Biochemist: What surface of the target does the binder cover?

Structural biologist: A largely helical face of ribosomal RNA large subunit methyltransferase H from a Gracilibacteria bacterium, together with neighboring loops. It mixes hydrophobic and charged side chains, and the minibinder lays its second and third helices across it.

Biochemist: Here is the target: MIKIYIFVDSYKHFENSIKEYEKRLGKDIELIKIKPSKKTDSNSIIIDETNLLKEKLKKEKAYKVVLNPNGKSFQTETFLDFVERKKLNYGNLVFCVGGAYGFDYKLLKSSIDFEMKLGDFTMPHSLALLVLLEQIYRIQMMKKGTSYHK

And the starting binder: GEEEEEINEEALEEYKKELEEFAKEKFEEIKKDPGGDFEEDFAILSIGLISMLLDFMSDHPGLSPELQEKAYEAFSKKIDELKEALKQ

The two are predicted to dock like this:
């Protein structure tokens, strides 16, 4: 089971694409939208959203991955291996996508197992979610092909 | 400057052209081989469109927020057009 937390009000331009991947992934994923902090300064927003995520993660029995621009990147094949090994070893896998300002990753570190990046440039959080969903879908298609070649 | 802005606007128009060419090419491939190496599935076409958006953004890191929004709009419109076309 793969669960995805994202801090977002609206996916905007990416709404229809995200819905199509959510539909296609079906029961293999659970997408959980968390309302962004209503505070007005970026530091307060970062701290609020980080602490709320930490509370959500306390209840998760899973391997916990946060998207961080400074995290580790994957090729498609190594991402497949990563996801399958973590699902085998931990049963469940959780991905965390930050809001507009991201998280306090130092504060978050005690609550997560791995920091991952999707690319070498800054992207809106809804696009980051779309890219993550595409990567998960792509590795699932690779699994179907691999099973077929038994 | 003004020259940089012109270059970025030209790049955006080229991106939009590439979206049109990609969609046209993929629809022709789907017609010719409806059960072949490519799935006719919306998600497979979306992989290509997502890759094109990411390449454009990566190649043009200095884009203004306004031009970034226009790229997102072009992507979204093409996704919607492909989704509608695949229903037929």
């Amino acid at each position: 089971m793969i669960k995805i937390y994202i801090f977002v009000d609206s996916y905007k331009h990416f709404e229809n694409s995200i819905k199509e991947y959510e539909k296609r992934l079906g029961k293999d994923i659970e997408l959980i939208k968390i309302k962004p902090s209503k505070k007005t300064d970026s530091n307060s927003i970062i701290i609020d959203e980080t602490n709320l995520l930490k509370e959500k993660l306390k209840k998760e029995k899973a391997y916990k991955v946060v998207l961080n621009p400074n995290g580790k990147s994957f090729q498609t094949e190594t991402f497949l291996d990563f996801v399958e090994r973590k699902k085998l070893n931990y049963g469940n896998l959780v991905f965390c996508v930050g809001g507009a300002y991201g998280f306090d990753y130092k504060l978050l570190k005690s609550s997560i197992d791995f920091e991952m990046k999707l690319g070498d440039f800054t992207m809106p959080h809804s696009l980051a979610l779309l890219v993550l969903l595409e990567q998960i879908y792509r590795i699932q298609m690779m699994k179907k092909g691999t099973s077929y070649h038994k | 400057g003004e020259e940089e802005e012109e270059i970025n606007e030209e790049a955006l128009e080229e991106y939009k052209k590439e979206l049109e060419e990609f969609a046209k090419e993929k629809f022709e491939e789907i017609k010719k081989d409806p059960g072949g190496d490519f799935e006719e599935d919306f998600a497979i076409l979306s992989i290509g469109l997502i890759s094109m958006l990411l390449d454009f953004m990566s190649d043009h890191p200095g884009l203004s927020p306004e031009l970034q929004e226009k790229a997102y709009e072009a992507f979204s419109k093409k996704i919607d057009e492909l989704k509608e076309a695949l229903k037929q």

How is each round of edits judged?

Structural biologist: Against the parent sequence, meaning the best design so far. Structures and outcomes alike are computed, not measured: any change in binding is a prediction model's assessment of the interface.

Biochemist: Round one combines Y72V and E73D in the binder's third helix. Y72 rests against the target's H13, F14 and P124, and E73 against H13.

Structural biologist: The pair scores far below the parent sequence, and the binder has no reliable placement. Valine probably cannot cover what the ring covers, but the two edits aren't separated here.

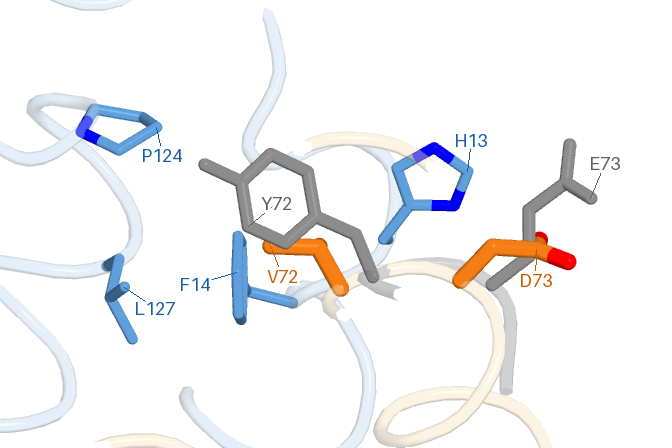
Y72V and E73D beside the target's H13, F14 and P124, with old side chains gray, new ones orange and target residues blue. Throughout, dashed lines are the polar contacts of just the one model drawn; a bond that most other predictions lack is treated as absent in the text.

Biochemist: Next come Y72S and, in the second helix, L53V. That leucine meets the target's F14 and L127, so it shares F14 with Y72.

Structural biologist: Together they are predicted to weaken binding greatly, leaving the complex uncertain. Both shrink side chains around F14, which may leave a gap, though either could be responsible.

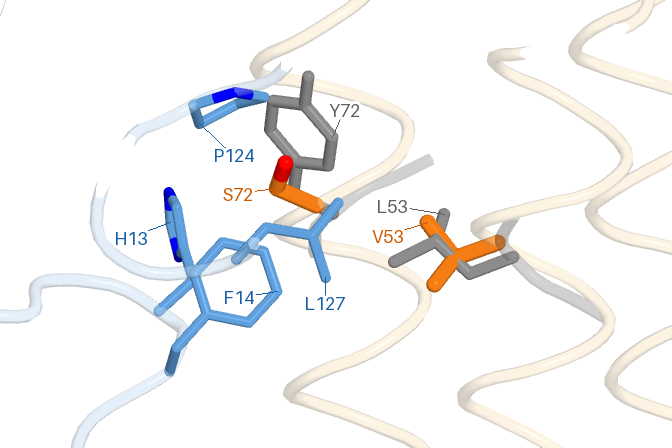
Y72S and L53V with the target's H13, F14, P124 and L127.

Biochemist: What about L54A? This second-helix leucine nestles among the target's F121, L127 and V131.

Structural biologist: It is computed to be highly unfavorable, and no dependable binding mode emerges. Alanine's methyl group is presumably too short to fill that hydrophobic patch.

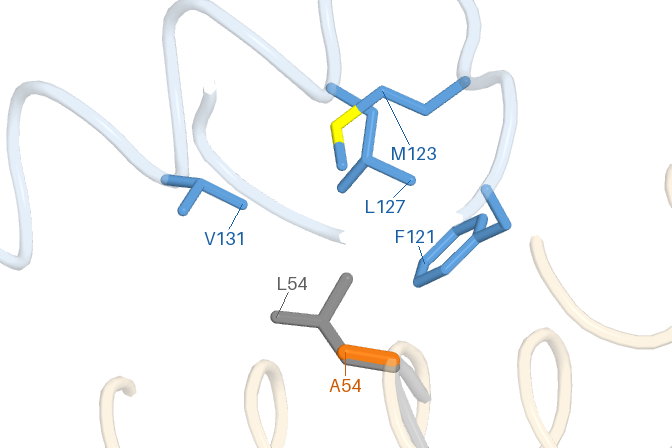
L54A, overlaid on the parent sequence's pose, near the target's F121, L127 and V131.

Biochemist: Then Y72I alone, replacing the ring that lies against the target's H13, F14 and P124.

Structural biologist: That scores far below the parent sequence, with no trustworthy placement. Isoleucine is hydrophobic too, so the site seems to need tyrosine's reach or flat shape, consistent with the valine and serine variants.

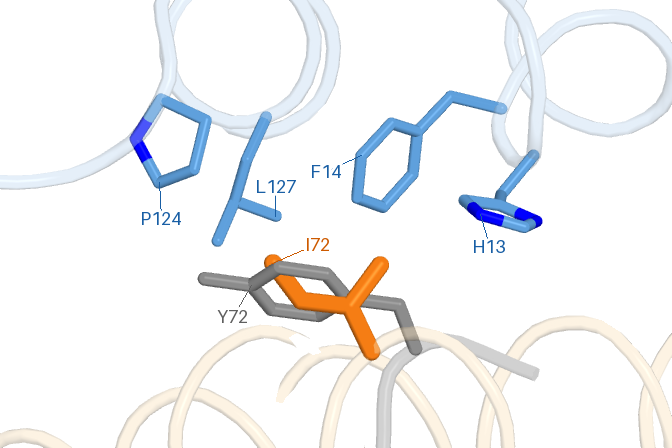
Y72I beside the target's H13, F14 and P124.

Biochemist: Round five pairs E39R with L53F, both in the second helix. E39 only grazes the target's Y137, while L53 contacts F14 and L127.

Structural biologist: Binding is predicted to weaken sharply, and the model cannot settle on an arrangement. Phenylalanine might crowd the leucine's site, or arginine might be repelled by the target's nearby R24. This round can't distinguish them.

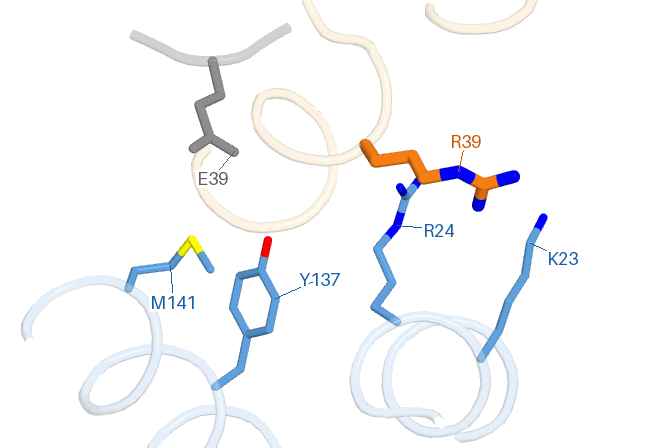
E39R, overlaid on the parent sequence's pose, near the target's R24 and Y137.

Biochemist: And L54K, at the leucine touching the target's F121, L127 and V131?

Structural biologist: It scores clearly below the parent sequence, though less drastically than alanine. Lysine keeps V131 but loses F121 and L127. Elsewhere, the binder's S46 stops resting on the target's Y21, and its E39 gains a backbone hydrogen bond with R24. Lysine's carbon chain probably replaces part of the leucine, while its charge suits the patch poorly.

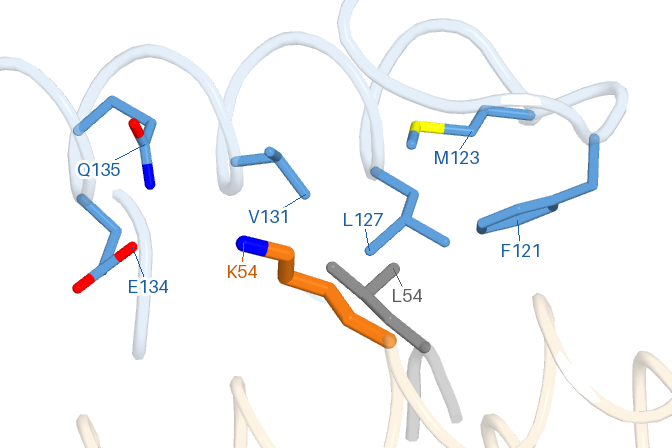
L54K with the target's F121, L127 and V131.

Biochemist: E69H changes a third-helix glutamate that hydrogen bonds to the target's H13.

Structural biologist: The edit is computed to be strongly unfavorable, and the binder's position becomes uncertain. A shorter, stiffer histidine may be unable to reproduce the carboxylate's bond, although one lost bond hardly explains so large an effect.

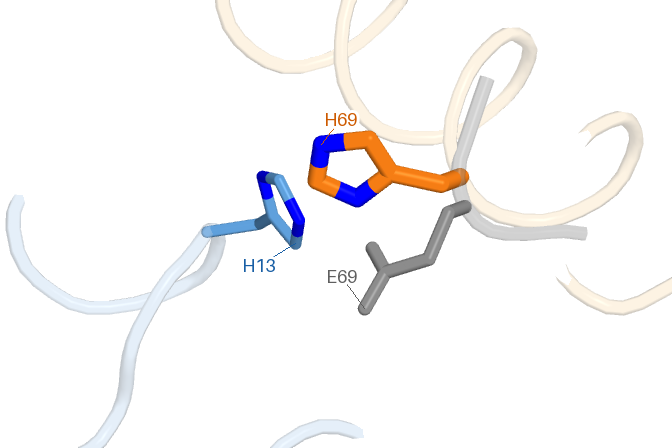
E69H, overlaid on the parent sequence's pose, beside the target's H13.

Biochemist: How does D41S fare? That second-helix aspartate has no consistent contact with the target.

Structural biologist: It scores about level with the parent sequence, which stays unchanged. Serine finds no lasting partner either, so this position appears to contribute little.

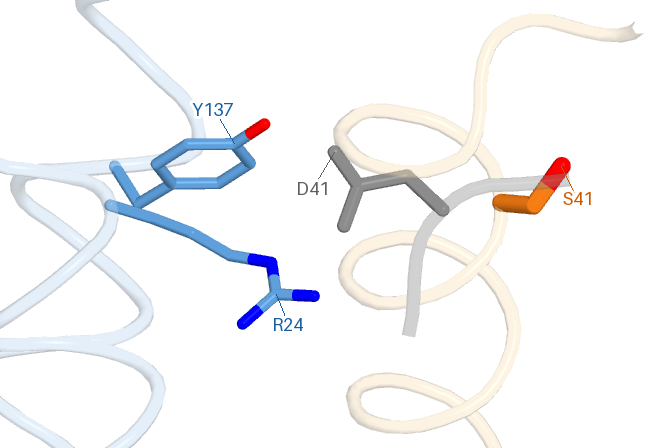
D41S with the target's R24 and Y137.

Biochemist: Round nine is I50F. The isoleucine, midway along the second helix, touches the target's Y21, L130 and E134.

Structural biologist: This is predicted to weaken binding plainly. Phenylalanine keeps L130 and E134 and reaches L127 and V131, but leaves Y21. The binder's L53 also loses F14 and L127, and its S46 loses Y21, despite new contacts from E39 to R24 and E69 to H13. The ring seems to disrupt its neighbors' fit.

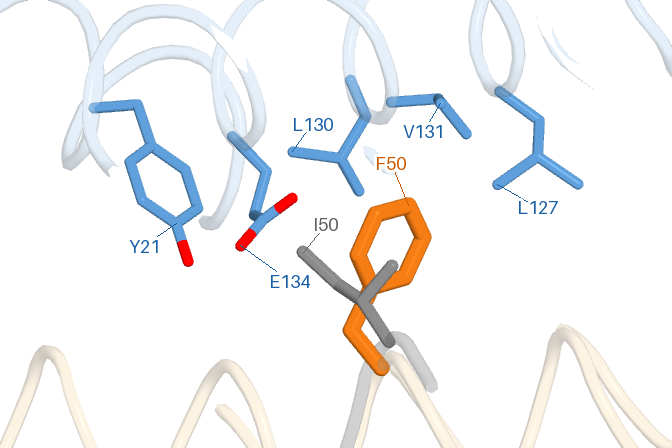
I50F among the target's Y21, L127, L130, V131 and E134.

Biochemist: One helical turn away is I47G. That isoleucine leans on the target's E134 and R138.

Structural biologist: It scores clearly above the parent sequence and takes its place. Glycine only brushes Y21, E134 and Y148, but its neighbors adjust. The binder's S46 trades packing for a hydrogen bond with Y21, while A43 makes a backbone hydrogen bond with the target's Y148 and I44 rests against that ring. Glycine usually destabilizes helices, but here removing bulk beside charged residues may let the helix seat better.

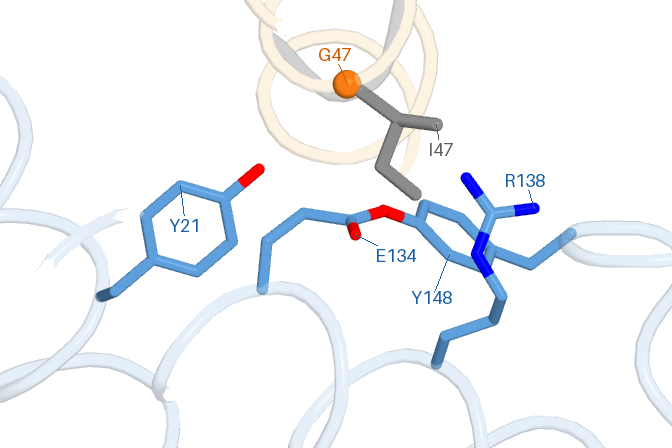
I47G with the target's Y21, E134, R138 and Y148.

Biochemist: With G47 carried forward, what does F38Y do? This second-helix phenylalanine makes only glancing contact with the target's R24.

Structural biologist: Predicted binding is essentially unchanged, so F38 stays. Tyrosine also just skims R24, and its hydroxyl apparently adds nothing useful.

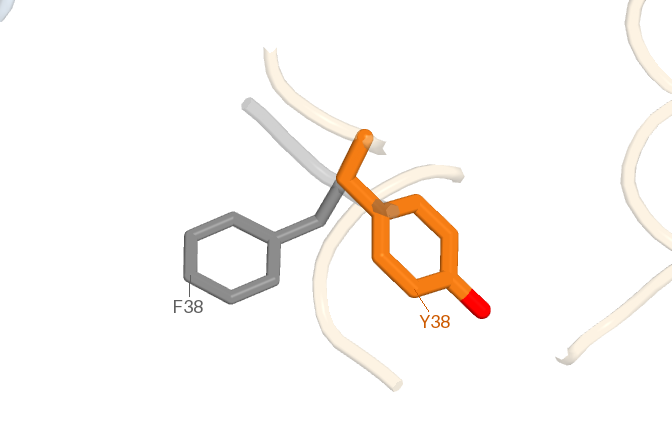
F38Y, with no target residue close enough to be drawn.

Biochemist: Now L53E, at the leucine lying against the target's F14 and L127.

Structural biologist: The result is computed to be very unfavorable, without a credible bound arrangement. Burying a carboxylate against hydrophobic side chains is probably too costly. This edit shows that position 53 matters in its own right.

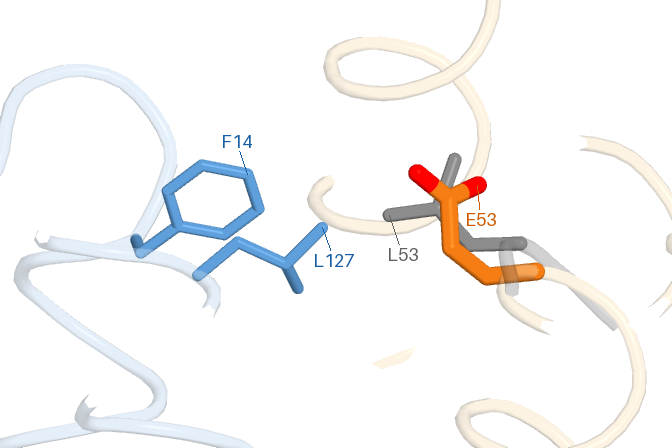
L53E beside the target's F14 and L127.

Biochemist: What of E73A? In the current parent sequence, that glutamate hardly reaches the target's H13.

Structural biologist: The variant scores about the same and isn't kept. Alanine remains at the fringe of H13, suggesting that glutamate is dispensable here. The binder's A43 and I44 also lose their contacts with the target's Y148, so those may not be what makes G47 helpful.

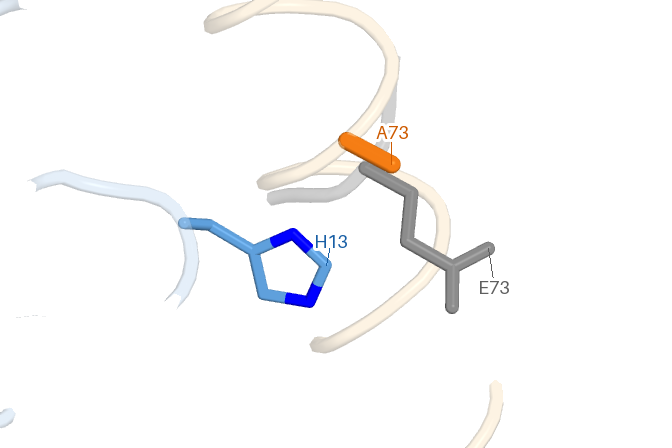
E73A near the target's H13.

Biochemist: Round fourteen joins L53Y with D80L. L53 contacts the target's F14 and L127, and D80, in the third helix, hydrogen bonds to its N16.

Structural biologist: They score far below the parent sequence, and no placement is convincing. Tyrosine may be too bulky, and leucine's side chain cannot hydrogen bond. Neither is isolated, although every variant replacing L53 so far fares badly.

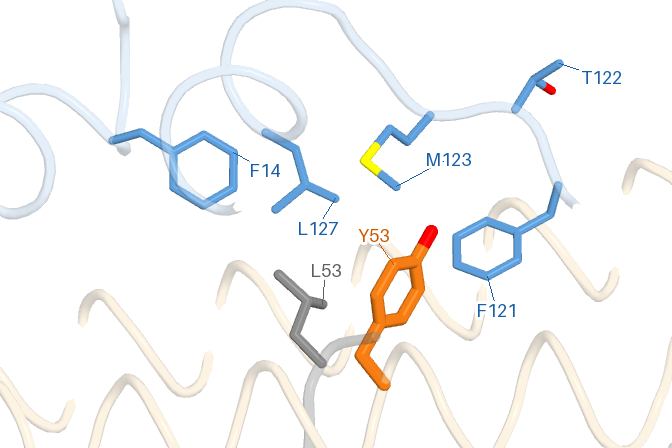
L53Y with the target's F14, F121 and L127.

Biochemist: And E39Q? The glutamate now lightly touches the target's R24 and Y137.

Structural biologist: It is computed to be roughly neutral. Glutamine settles against R24, but the glutamate's charge seems to contribute little, so E39 remains.

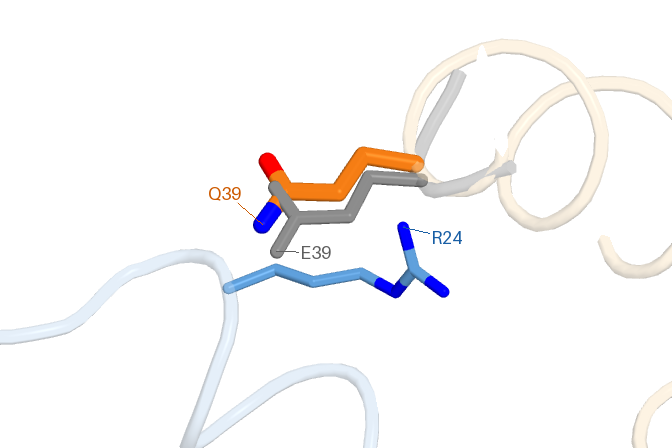
E39Q beside the target's R24.

Biochemist: E39L puts a hydrophobic residue at that same loose contact with R24 and Y137.

Structural biologist: Predicted binding hardly moves, and the parent sequence stands. Leucine lies against both target residues, so extra touching alone appears insufficient here.

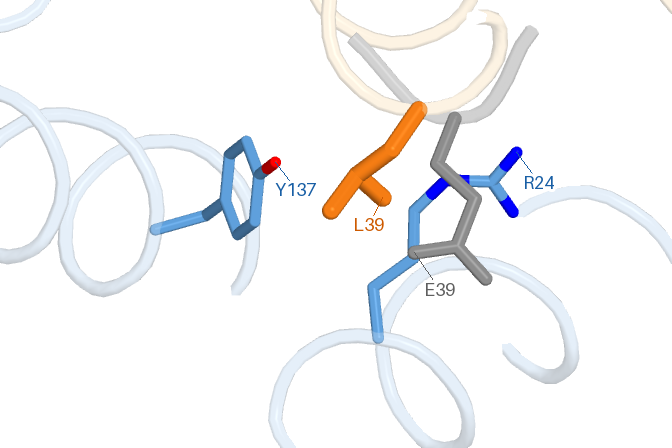
E39L with the target's R24 and Y137.

Biochemist: Then E39D together with K83L. E39 skims the target's R24 and Y137, while K83, in the third helix, lies against its E20 and forms a salt bridge with it.

Structural biologist: The pair is predicted to strengthen binding clearly and becomes the parent sequence. D39 forms salt bridges with the target's R24 and K144, makes a backbone hydrogen bond with Y137 and touches M141. L83 stays against E20 without the salt bridge. The binder's S46 packs against Y21 again, while its I44 leaves Y148. The shorter acid may position its charge better than glutamate does, but the credit can't be divided between the edits.

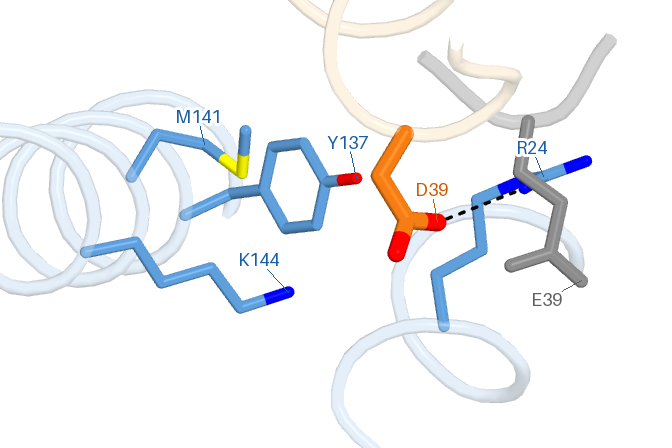
E39D among the target's R24, Y137, M141 and K144.

Biochemist: With G47, D39 and L83 in place, what about F38S? The ring still only grazes the target's R24.

Structural biologist: It is computed to be clearly favorable and is kept. S38 hydrogen bonds with R24, including a backbone interaction. A small polar residue can probably approach the arginine in a way that neither phenylalanine nor tyrosine manages.

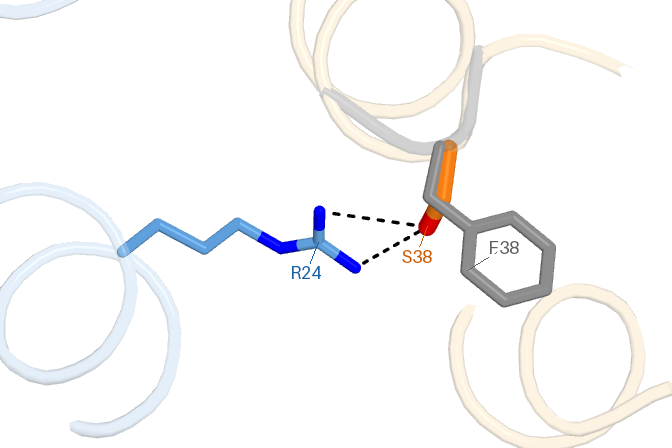
F38S beside the target's R24.

Biochemist: Which design comes out best overall?

Structural biologist: The one carrying F38S, E39D, I47G and K83L. It scores far above the start, with a confidently predicted interface, although the D39 bridge to the target's K144 doesn't persist.

Its sequence is: GEEEEEINEEALEEYKKELEEFAKEKFEEIKKDPGGDSDEDFAILSGGLISMLLDFMSDHPGLSPELQEKAYEAFSKKIDELLEALKQ

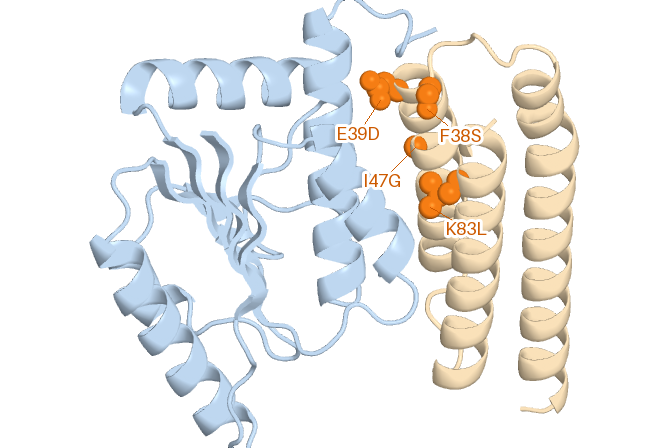
The final complex, with the target pale blue, the binder pale orange and side chains that differ from the start as orange spheres.

Biochemist: So what does this target want from a binder?

Structural biologist: The predictions favor a closely fitted hydrophobic center: the binder's I50, L53 and L54 against the target's F14, Y21, F121, L127, L130 and V131, with Y72 covering H13, F14 and P124. Around it, they favor polar partners: E69 for the target's H13, and a small serine at 38 for R24. Aspartate at 39 also suits R24, though its gain is seen only alongside leucine at 83. Position 47 does better with glycine than isoleucine, while 41 tolerates serine and 73 alanine.

They disfavor charge at 53 or 54, alanine at 54, phenylalanine at 50, histidine at 69 and giving up the aromatic ring at 72.